# Minibinder design against 2-amino-4-hydroxy-6-hydroxymethyldihydropteridine pyrophosphokinase

The target was 2-amino-4-hydroxy-6-hydroxymethyldihydropteridine pyrophosphokinase from an Acidobacteriota bacterium.

Target sequence: MSSSHDQDFSSAVFLALGSNLGNREEQLQAALGALVEEGVNVVTCSSVYRTDPLYVLDQPDFLNMVCKVQTDLSAHGLLESCLRVERRLGRSRHVDKGPREIDVDILFFGQAIIDDQTLVVPHPLLYERNFVLVPLAEIAPLFRDPRTGVTVLELKNRSQDESGVERVGRLSHC

Starting binder: MPIGYSFEFMMEMARELAEKSGLMSEEELEEELEEIKKIEARELRNYLIYKLIEKLFEAYEEKLKQ

All structures were predicted, and changes in binding were judged by a computed score rather than by experiment.

## Helix 1 and the face of helix 3

E16→K left the score essentially unchanged. In binder helix 1, E16 had only grazed target L57 and the lysine found no lasting partner, so charge seemed to matter little here.

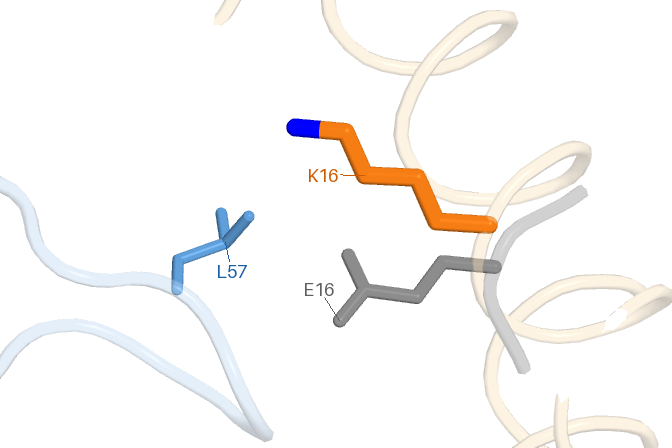
E16→K near target L57, with the old side chain in gray, the new one in orange and target residues in blue. Throughout, dashed lines are the polar contacts of just the one model drawn; the discussion ignores those that don't recur across predictions.

E43→N with I53→L, both in helix 3, scored level with the working design. The shorter N43 kept the hydrogen bond to the target's V120 backbone but lost packing on L119 and P124, while L53 left target Y55. New contacts from binder M1 to target H123, L125 and V132 may have compensated.

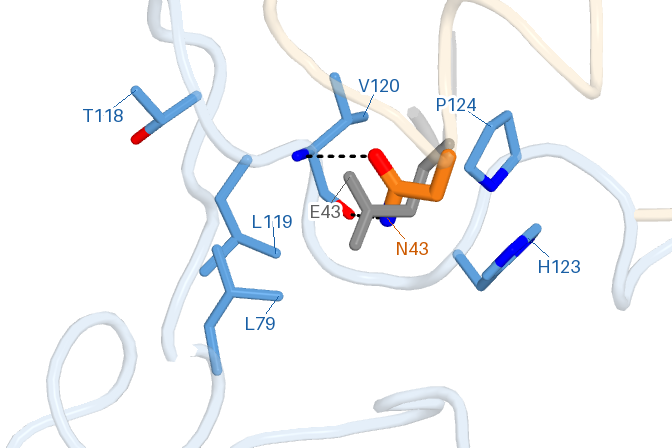
E43→N beside target L119, V120, H123 and P124.

The variant with E16→Q and R42→N was inferior by the score. It could not be placed reliably on the target. R42, at the start of helix 3, had formed salt bridges with target E86 and D105 and a hydrogen bond to the V104 backbone. Since position 16 had tolerated lysine, losing this long, positive side chain was the likelier cause.

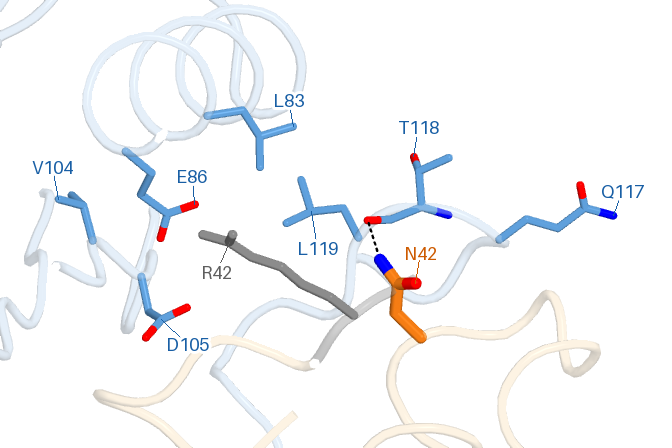
R42→N among target E86, V104 and D105.

F57→L made no appreciable difference. Leucine lay against target Y55 as phenylalanine had, suggesting that this helix 3 position did not need a ring.

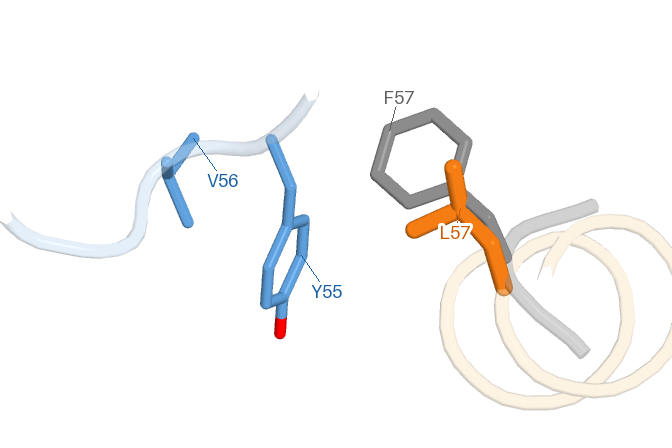
F57→L next to target Y55 and V56.

## The N-terminal loop and its neighbours

P2→L with M13→I was superior by the score and became the working design. In the N-terminal loop, proline had rested on target F62 and F131; leucine reached D105, H123, F131 and V132. In helix 1, I13 packed on target V56, where methionine had only brushed L54 and L57. Leucine plausibly filled its largely nonpolar site better, though either substitution could have contributed.

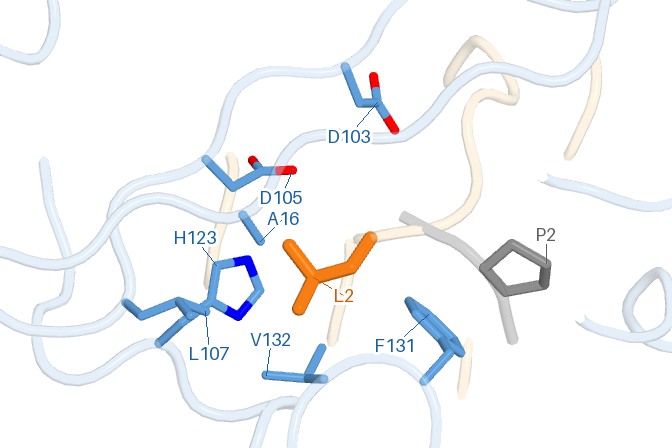
P2→L among target D105, H123, F131 and V132, with the old binder overlaid on the new pose.

M1→G with N46→D also proved superior, and both were carried forward. Position 1 barely met the target before or after, and position 46 in helix 3 only skimmed target L125. Elsewhere, binder L2 gained target L107 and Y5 gained Q59, while Y5, F9 and Y50 each lost a contact. Removing the methionine may have let the loop settle, but the contacts gave no clear explanation.

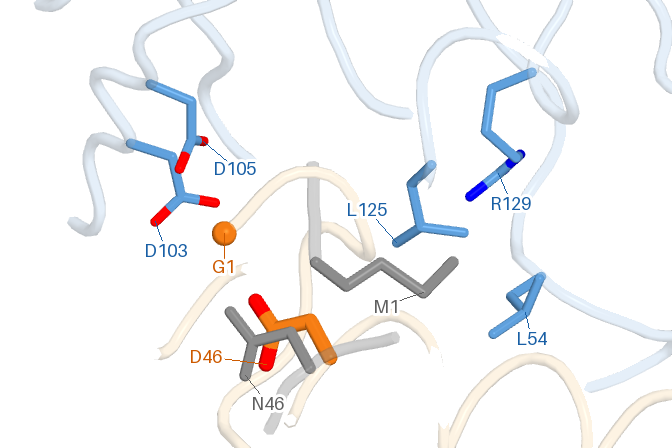
M1→G and N46→D with target D103, D105 and L125.

By the score, L2→A with Y50→H was inferior. L2 had packed on target D105, L107, H123, L125, F131 and V132, and its backbone had hydrogen-bonded to D105 and R129. Alanine lost all of this, although binder I3 moved onto F131 and V132. In helix 3, H50 kept target L125 and hydrogen-bonded to R129 but gave up tyrosine's packing on L54 and E128. Either loss of bulk could have been costly.

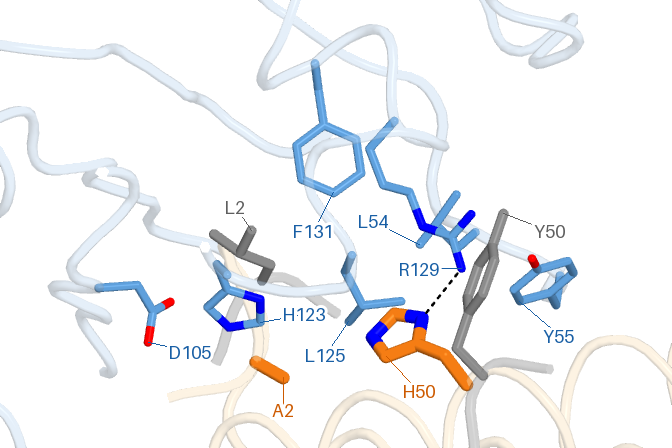
L2→A and Y50→H with target L54, H123, L125, R129 and F131.

F57→M scored about the same as the working design. Methionine did not hold the contact with target Y55, so that contact appeared dispensable.

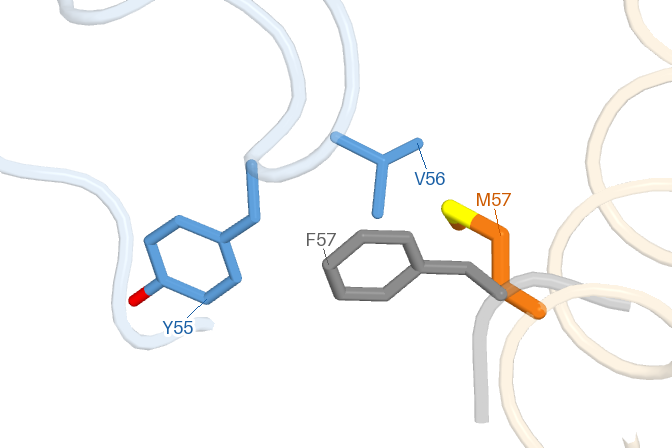
F57→M next to target Y55 and V56.

L2→F with D46→V was inferior by a wide margin. Phenylalanine only skirted target D103, L125 and F131, while position 46 stayed marginal to L125. The rigid ring probably could not fit where leucine had, suggesting that shape mattered as well as hydrophobicity.

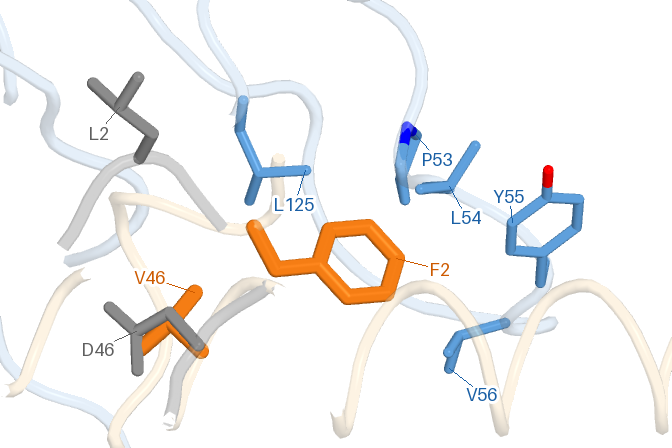
L2→F and D46→V with target L54, Y55 and L125, the old binder overlaid on the new pose.

## The flanking loops and the central contacts

I13→L with E40→D brought no real change in score. I13 had no stable contact by this stage, whereas leucine packed on target L54 and L57. In the loop before helix 3, the shorter D40 lost glutamate's packing on target Q117 and T118. These shifts may have cancelled or simply mattered little.

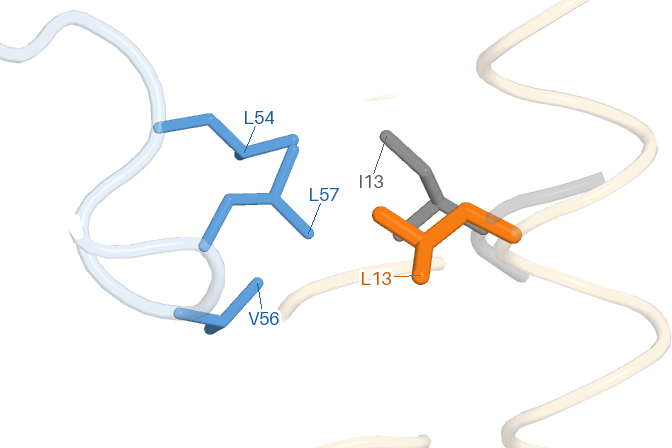
I13→L near target L54, V56 and L57.

Y5→V with R42→I was far inferior by the score. No dependable binding mode was predicted. The loop residue Y5 had lain against target L54, Q59 and F62, a span that valine would struggle to cover, and isoleucine could not replace R42's salt bridges. The two effects could not be separated.

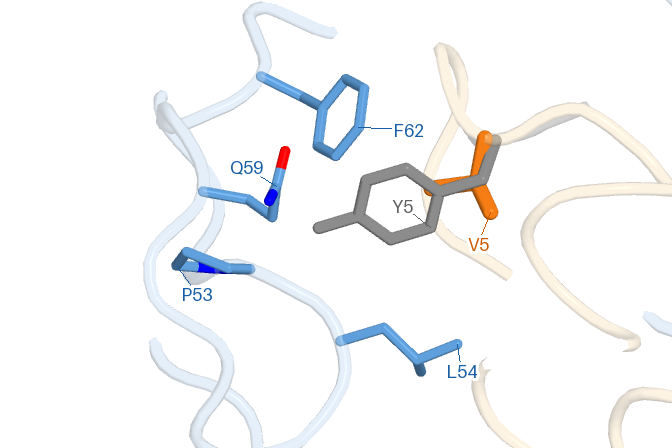
Y5→V beside target L54, Q59 and F62, with the variant overlaid on the earlier pose.

The score rated L2→S with Y50→D inferior. Small, polar serine made no lasting contact, and binder I3 shifted onto target H123, F131 and V132. D50 formed a salt bridge with target R129 but sat close to the negative E128 and lost L54. Neither the stand-in isoleucine nor the new salt bridge seemed enough to replace the original packing.

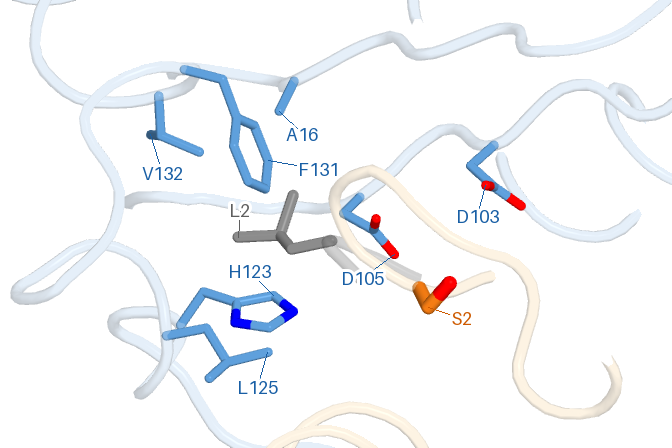
L2→S with target D105, H123, F131 and V132.

L2→E with E54→L came out markedly inferior. Its position on the target was uncertain. Replacing E54 in helix 3 removed a like charge near target E128, which should have helped if anything. Glutamate at position 2 was the likelier problem, as a largely nonpolar site bordered by target D105 would suit an acid poorly.

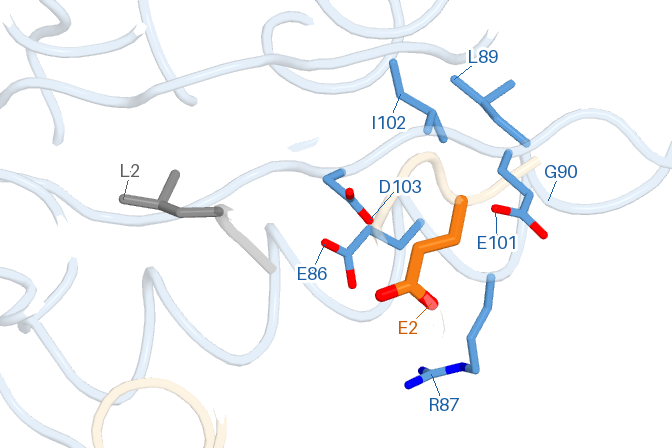
L2→E with target E86, E101 and D103, the variant overlaid on the earlier pose.

F9→E with I53→V was superior by the score, and the pair entered the working design. In helix 1, E9 barely reached target Q59, on which phenylalanine had packed, while V53 kept the contact with target Y55. The contacts did not account for the gain.

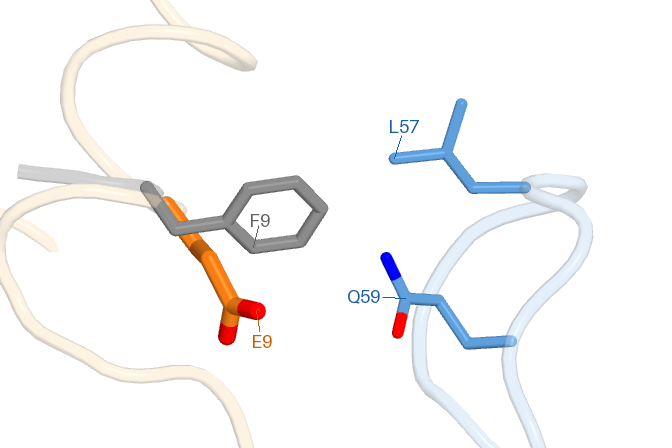
F9→E near target L57 and Q59.

Y5→L with E43→R was strongly inferior. The prediction gave no reliable arrangement of the two chains. Y5 had hydrogen-bonded to the target's L54 backbone and packed on L54 and Q59; E43 had hydrogen-bonded to the V120 backbone and packed on L119, V120, H123 and P124. Leucine lacked the ring and hydroxyl, and arginine may have been too bulky where asparagine had fitted. Either could have been responsible.

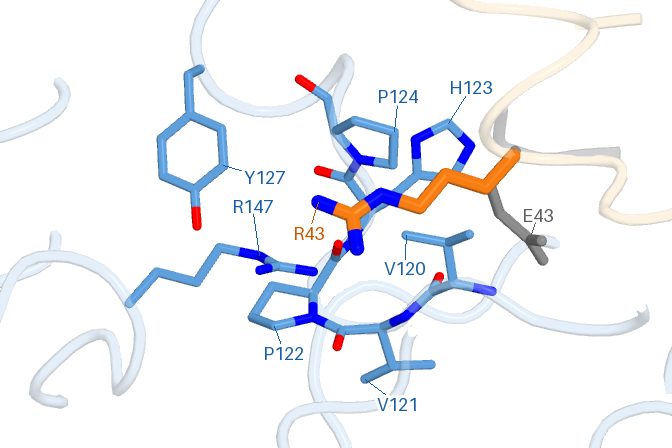
E43→R beside target V120, H123 and P124, with the variant overlaid on the earlier pose.

## Helix 3 and the target's acidic residues

With E40→I and R42→K, the score held steady. I40 packed on target T118 as glutamate had. Lysine kept the salt bridges to target E86 and D105 without the hydrogen bond to V104, suggesting that positive charge was the key property at position 42.

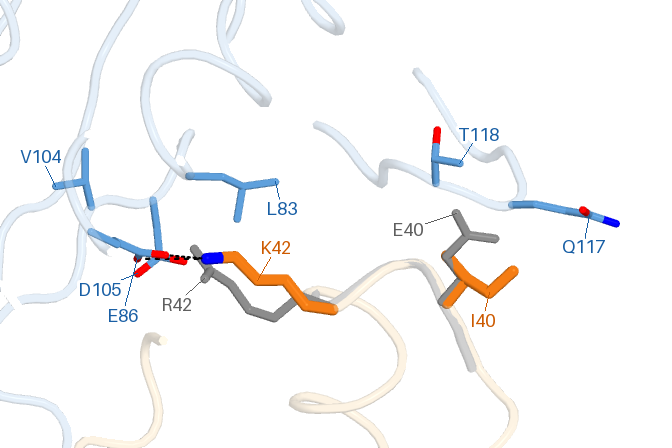
R42→K and E40→I with target E86, V104, D105 and T118.

L2→M with E54→K was neither superior nor inferior. Flexible, nonpolar methionine reproduced most of leucine's contacts, apart from target F131. K54 turned the like-charge encounter with target E128 into a salt bridge, yet the pair gave no net gain.

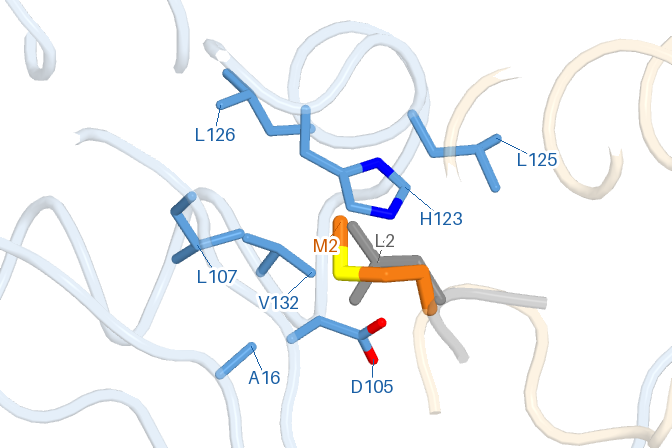
L2→M among target D105, L107, H123, L125, L126 and V132.

L44→R was superior by the score and was kept. Near the start of helix 3, leucine had made only glancing contact with target V120 and P124. Arginine formed a salt bridge with target D115, hydrogen-bonded to the D116 backbone and packed on V120. Its length and charge probably let it use an acidic patch that leucine could not, and this gain belonged to a single substitution.

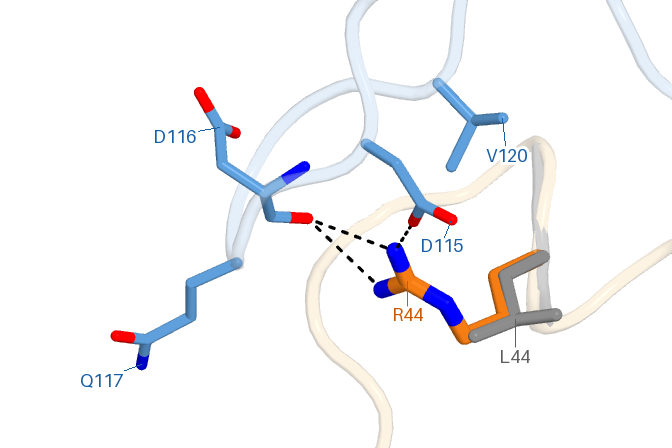
L44→R with target D115, D116 and V120.

I3→S with R42→Y scored as inferior. The loop residue I3 had been peripheral, and S3 gained a backbone hydrogen bond to target R129. Tyrosine packed on target L83 but lost the links to E86, D105 and V104. As with the other uncharged residues tried at position 42, the missing salt bridges were the probable cause.

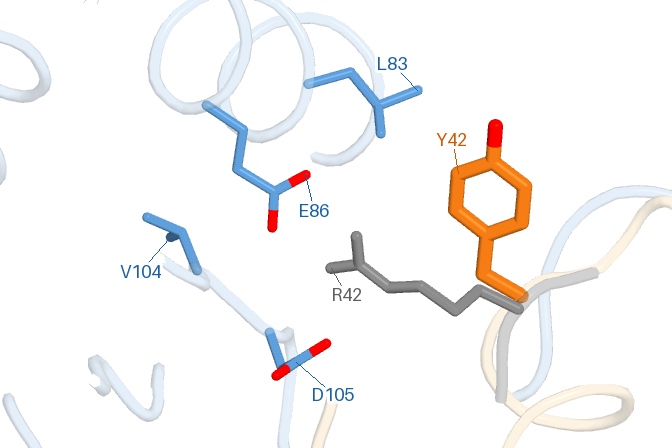
R42→Y among target L83, E86, V104 and D105.

## The complete interface

The best design carried M1→G, P2→L, F9→E, M13→I, L44→R, N46→D and I53→V. It was far superior to the start by the score, and its interface was predicted with confidence.

Final binder: GLIGYSFEEMMEIARELAEKSGLMSEEELEEELEEIKKIEARERRDYLIYKLVEKLFEAYEEKLKQ

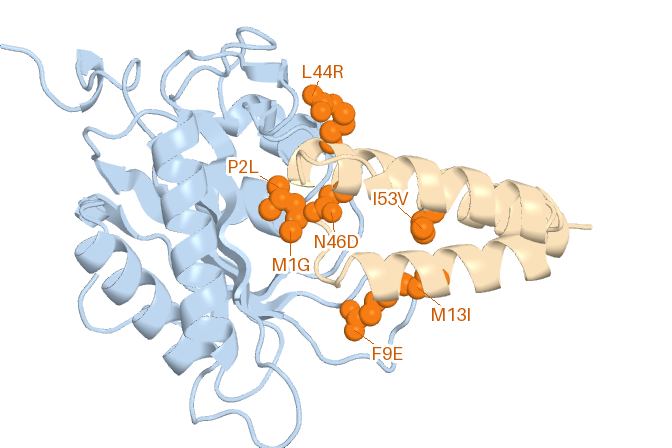
The final complex, with the target in pale blue, the binder in pale orange and side chains that differ from the start as orange spheres.

## What the target wants from a binder

The predictions favored leucine or methionine at binder position 2, against target L107, H123, L125 and V132. They also favored long, positive side chains: arginine or lysine at 42 for target E86 and D105, and arginine at 44 for target D115. Variants with a small, aromatic or acidic replacement for L2, or an uncharged residue at 42, were all inferior, although each carried a second substitution.

Tyrosines at binder positions 5 and 50 looked worth keeping, as did glutamate or asparagine rather than arginine at 43, with the same caveat. Binder A41's backbone bond to target Q117, Y47's packing on target P124 and L125, and K51's salt bridge to target E128 completed the modelled interface but were never varied. Positions 16, 40 and 57 were more forgiving, and the predictions favored placing further changes there while preserving the nonpolar anchor at 2 and the positive charges at 42 and 44.